Scientist: The target is a DUF866 domain-containing protein from Neoptera: MVKVALWITCRLDNIEELKPSGSEFRWCLKFICCNCSNKSEKWNYISLDESVPLQRGSGVSNFVCKCKFCQRENSVTIIEDSIKSFTEDDQGKFKSIVVFDCRGVEPDNFSAGEGWIAKAVNGGKEFTDVDLSEGEWEDYCDKIMEPVGIYEFQHMFQRVK

The starting minibinder is: GYAAQIAALEALRQVVVDEFHGAKEEAKRIRKALEAEGRATPKSEGRRRREIRRALRINLQIKHVTRDTLFGLIRAINREIRRLERLQ

This is the structural model for those sequences.
């Protein structure tokens, strides 16, 4: 059982805050099996809104899968109170924005995808359903009459205690 | 002083902003068309599929360049408005 943090960094232009939309946000992940090192070939979408009973025991998780190679049941639970925004103060460094409680697997890759919320500076507009699939996003904020953008989106994983 | 010039630049900015939104929406539509074409191609039409996707990618790149150019124009207009405002 391993906790793994997802850290992100990006450059913000006239954006003061970037965050996932809420409990419906789909964390898009690929995994590696801790027992046999088999890597998942497809993307898996995990959200707080999903509750899946464990086959063994009485608990629930946000995601349950069986390794295709070794048949071990694996699970991933999103630690809800670990979810954080990326803000202006975080530029130039990586910040942990979510922690996953992993059993039998670890995250191998992340795709940012859509469903982000971006808040413009100076009392500007809140943009919903922002799509970072290509590592950048741009729009125009009519409340401040300025272009806004998110650029050079990068991620990394780090185990936590 | 410069109120008429600023108003003209504000009107021009709105035209450029409208064009930016159009280019962004067109790029989104083209991207969705590329995704759909990749899944729906009959096996006997592989060459046709490749030609359609090539045309869509070129058009998408054109829209990305258009979008980026319009973004730069908005920034240039805003710089001129701020310059004129400082002179008033």

All structures and binding outcomes here are computed predictions, not measurements.

Does a candidate with binder mutations R13H and K24Q bind better or worse?

Colleague: Worse, by prediction. On helix 1, Lys24 forms a salt bridge with target Asp139 and hydrogen-bonds to the backbone of target Glu138, whereas Gln24 hardly reaches either. His13 still rests against target Met145 and adds a hydrogen bond to target Tyr140, so losing the lysine is the likelier cause.

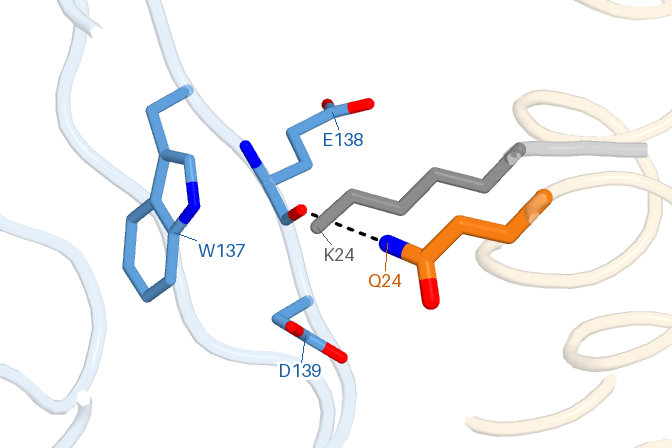
K24Q beside target Trp137, Glu138 and Asp139, with the old side chain gray, the new one orange and target residues blue. In every panel, a dashed line is a polar contact in that particular model; some don't hold up in repeat predictions, and the text doesn't count them.

Scientist: What happens to binding with H21Y and F71K?

Colleague: It's predicted to be roughly unchanged. Unlike His21, Tyr21 nestles against target Tyr140 and hydrogen-bonds to its backbone. On helix 2, Lys71 keeps Phe71's contact with target Pro147, trades packing for a salt bridge at target Glu138, and hydrogen-bonds to target Tyr151. The added contacts bring no clear gain, so neither mutation stays.

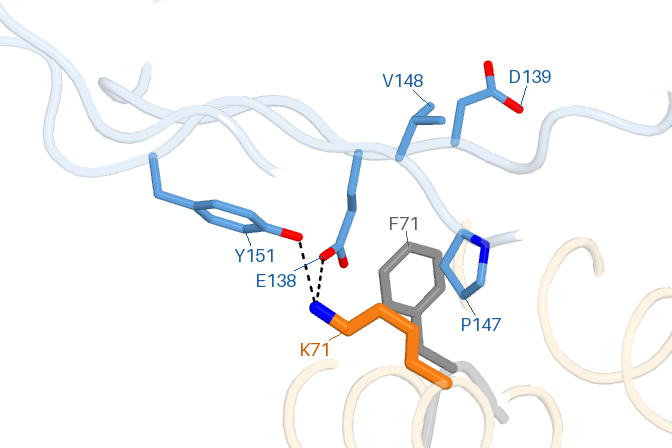
F71K with target Glu138, Pro147 and Tyr151.

Scientist: Could K24L with N78L boost binding?

Colleague: No, predicted binding falls. Leu24 loses the bonds to target Glu138 and Asp139. Leu78 lies against target Pro147 but cannot reproduce Asn78's hydrogen bonds to the target's Met145 backbone and Glu146. Either loss of polar contacts could be responsible.

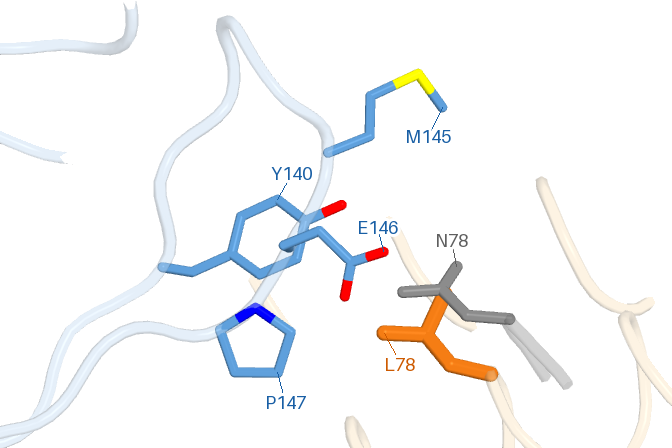
N78L among target Tyr140, Met145, Glu146 and Pro147.

Scientist: Does R82K push affinity up or down?

Colleague: Neither, the prediction suggests. Both side chains form a salt bridge with target Glu146, so either positive residue seems adequate. The start remains the running best.

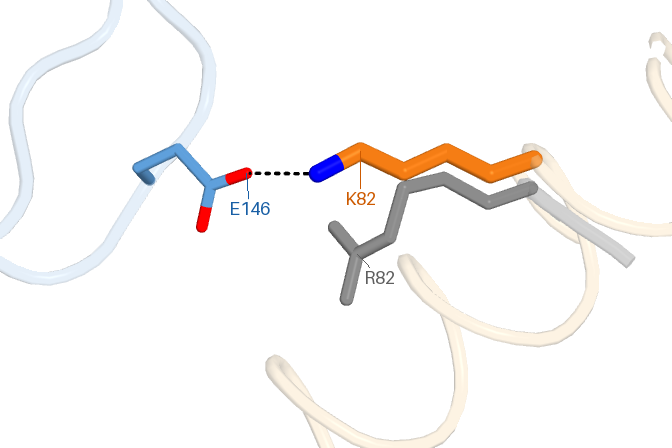
R82K beside target Glu146.

Scientist: Any binding penalty from H64Q?

Colleague: None; it's a predicted bonus, and this becomes the running best. Both His64 and Gln64 only graze target Glu134, so the local contacts don't explain it. The effect may be indirect: binder Arg13 and His21 gain hydrogen bonds to target Tyr140 and Asp139 respectively, and binder Lys32 pairs with target Glu114.

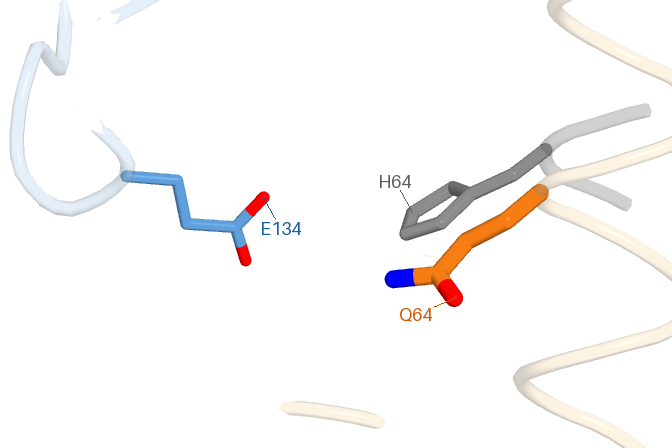
H64Q near target Glu134.

Scientist: Are F20R and R75Y tolerated without loss of affinity?

Colleague: No, modelled affinity drops. Arg20 keeps Phe20's packing against target Asp139, adding a salt bridge there and a hydrogen bond to target Glu138's backbone. Tyr75 still touches target Pro147 but loses Arg75's bonds to target Asp13 and Tyr151. Binder Lys24 also loses its backbone bond, so the blame is hard to place.

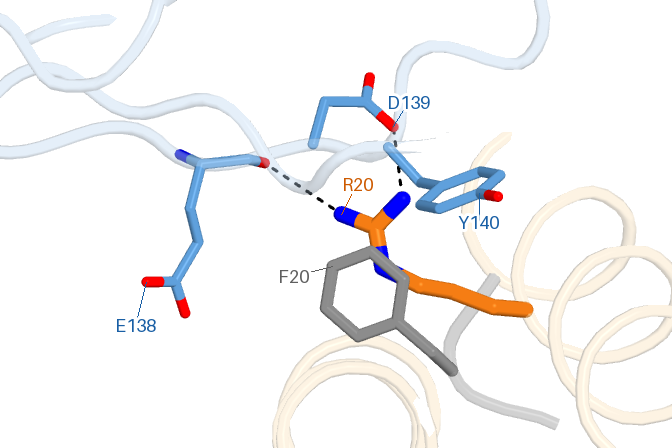
F20R with target Glu138, Asp139 and Tyr140.

Scientist: Do H21N and D68F improve or worsen binding?

Colleague: They worsen it greatly in the prediction. Asn21 loses the hydrogen bond to target Asp139. Phe68 removes a negative charge near target Glu138 but finds no lasting contact. Binder Arg13, Lys24 and Arg31 also lose polar contacts, suggesting a wider disturbance along helix 1.

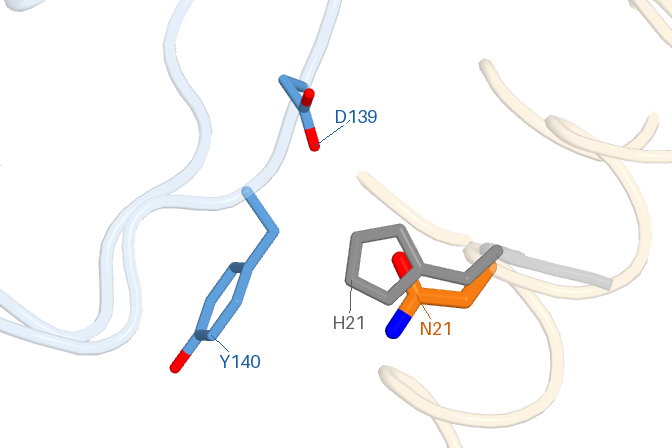
H21N near target Asp139 and Tyr140.

Scientist: What happens if we go with G38L and F71Y?

Colleague: Predicted binding improves, and both join H64Q in the running best. Tyr71 keeps a ring against target Pro147 while hydrogen-bonding to the backbone of target Asp139 and Val148. Binder Lys63 gains salt bridges to target Glu134 and Glu136. Position 38 has no stable target contact, though replacing flexible glycine may steady the helix. Either mutation could be contributing.

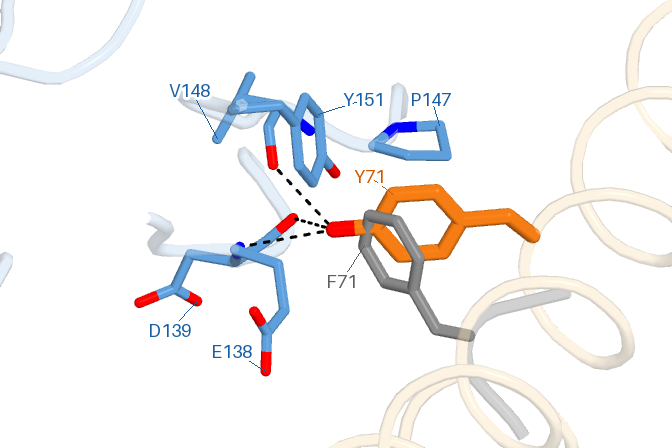
F71Y among target Asp139, Pro147 and Val148.

Scientist: Could R67Q with N78Y strengthen binding?

Colleague: No, it's expected to be far weaker. Arg67 forms salt bridges with target Glu136 and Glu138 and leans on target Tyr151, while Asn78 bonds to target Met145's backbone. This candidate cannot be placed reliably on the target, so its new contacts are unknown.

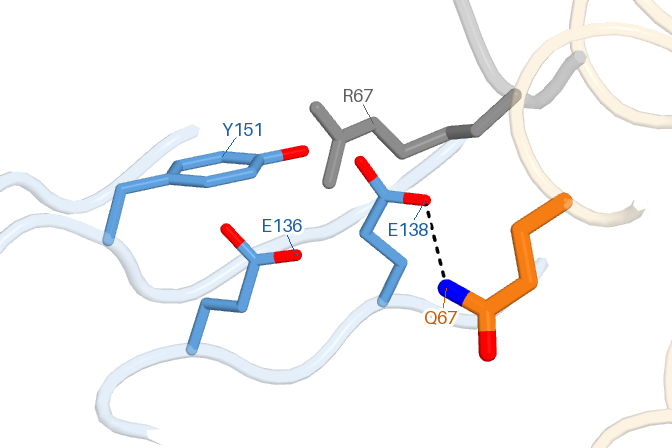
R67Q with target Glu136, Glu138 and Tyr151.

Scientist: Does L73A move affinity up or down?

Colleague: Neither way, as computed. Neither leucine nor alanine engages the target steadily here, which probably explains the indifference. Leu73 stays.

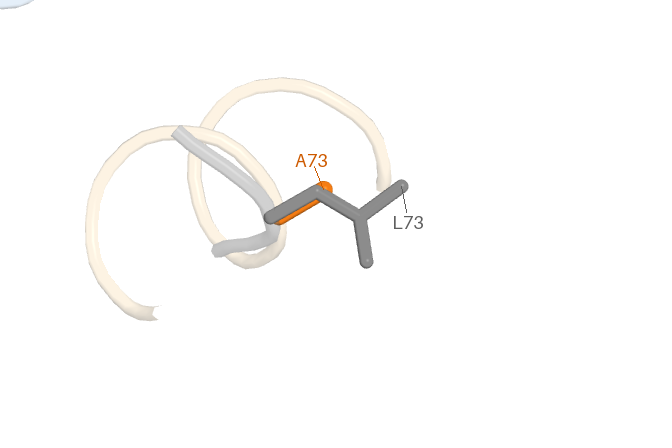
L73A, with no target residue close enough to draw.

Scientist: Is there a penalty for K63R?

Colleague: None predicted, and no bonus either. Arg63 keeps the salt bridges to target Glu134, Glu136 and Glu138, suggesting that charge matters more than exact shape. Lys63 stays.

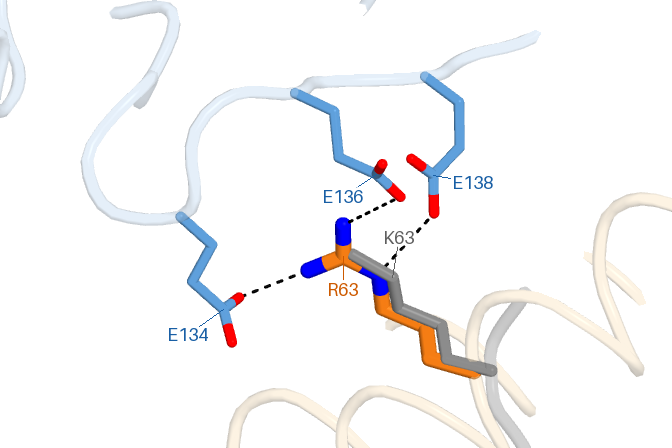
K63R beside target Glu134, Glu136 and Glu138.

Scientist: Is I74A tolerated?

Colleague: No, predicted affinity is lost. Ile74 sits against target Tyr140 and Pro147, and alanine appears too short to reach them. As the only mutation, it points to the value of this hydrophobic packing.

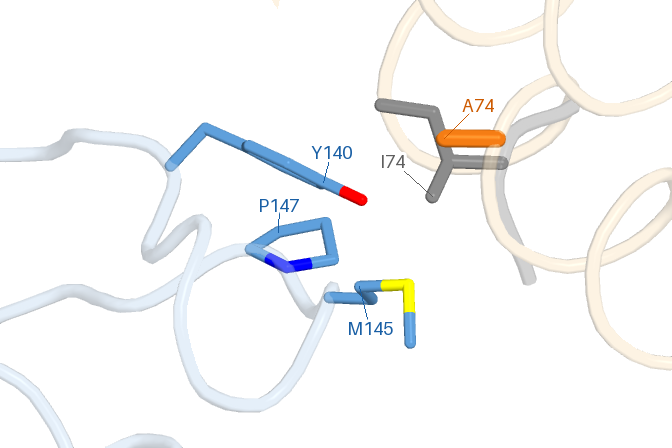
I74A near target Tyr140, Met145 and Pro147.

Scientist: Is binding better or worse with R67K and R75D?

Colleague: Neither; the prediction looks neutral. Lys67 still lies against target Glu138 and Tyr151 but lacks Arg67's salt bridges. Asp75 gives up the pairing with target Asp13 and puts a negative charge near target Glu146. The contacts don't explain why this costs so little. Neither mutation is kept.

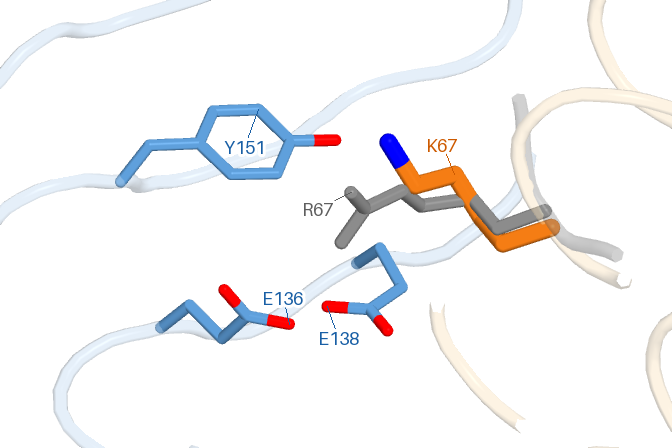
R67K with target Glu136, Glu138 and Tyr151.

Scientist: What do G46R and Y71F do to binding?

Colleague: It improves in the prediction, making this the running best. Phe71 gives up tyrosine's hydrogen bonds and fits against target Glu138, Asp139 and Pro147. Position 46 has no lasting target contact, but arginine may stabilize the helix or complement the target's acidity. The swap at 71 accompanies a gain in both directions, each time alongside a glycine replacement, which hints that those replacements matter without proving it.

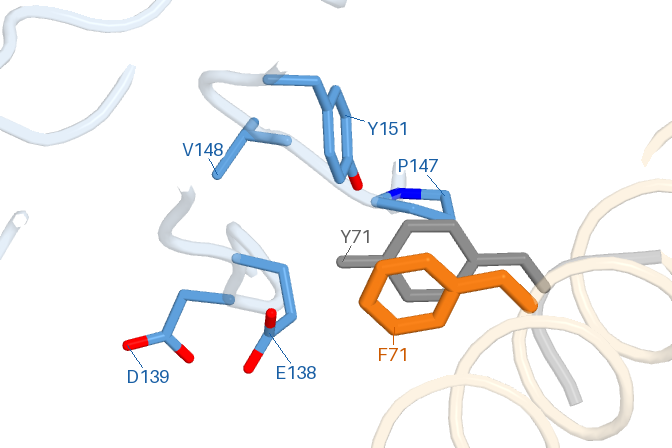
Y71F among target Glu138, Asp139 and Pro147.

Scientist: Could F71D with N78Q raise affinity?

Colleague: No, computed affinity falls sharply. Asp71 still touches target Pro147 but loses the ring's packing against target Glu138 and Asp139, and brings negative charge to an acidic surface. The longer Gln78 loses the bond to target Met145's backbone. Both could hurt, and neither is kept.

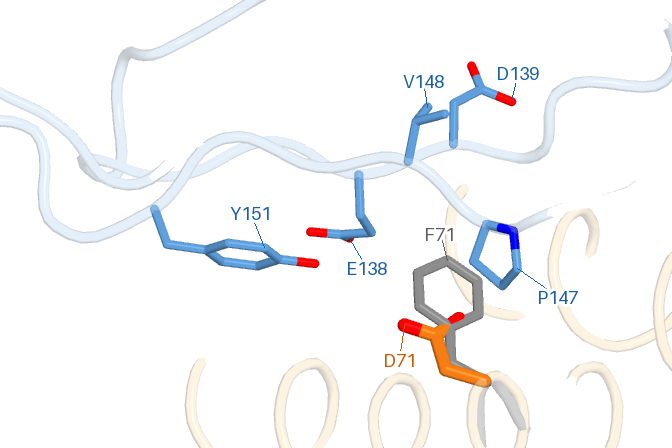
F71D among target Glu138, Asp139 and Pro147.

Scientist: Which candidate is best overall?

Colleague: The one carrying G38L, G46R and H64Q, with Phe71 restored. It is predicted to bind far better than the start: GYAAQIAALEALRQVVVDEFHGAKEEAKRIRKALEAELRATPKSERRRRREIRRALRINLQIKQVTRDTLFGLIRAINREIRRLERLQ

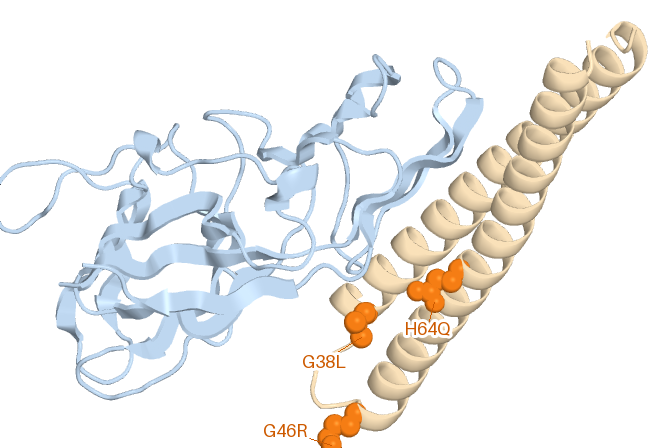
The final complex, with the target pale blue, the binder pale orange and side chains that differ from the start as orange spheres.

Scientist: What does this target want from a binder?

Colleague: The predictions favor positive side chains facing its acidic strands and loops: binder Lys24 at target Asp139; binder Arg31, Lys63 and Arg67 along target Glu134, Glu136 and Glu138; and binder Arg82 at target Glu146. Lysine or arginine serves at 63 and 82.

They also favor hydrophobic packing around target Tyr140 and Pro147, from binder Val17, Phe20, Ile74 and an aromatic ring at 71, although lysine there is tolerated alongside H21Y. Glutamine is preferred to histidine at binder position 64, and helix-friendly residues may help at 38 and 46.

They argue against shrinking binder Ile74 to alanine. Less certainly, since those mutations come in pairs, they also argue against aspartate at 71 and against replacing binder Lys24 or Asn78, whose side chains hydrogen-bond to the target's backbone.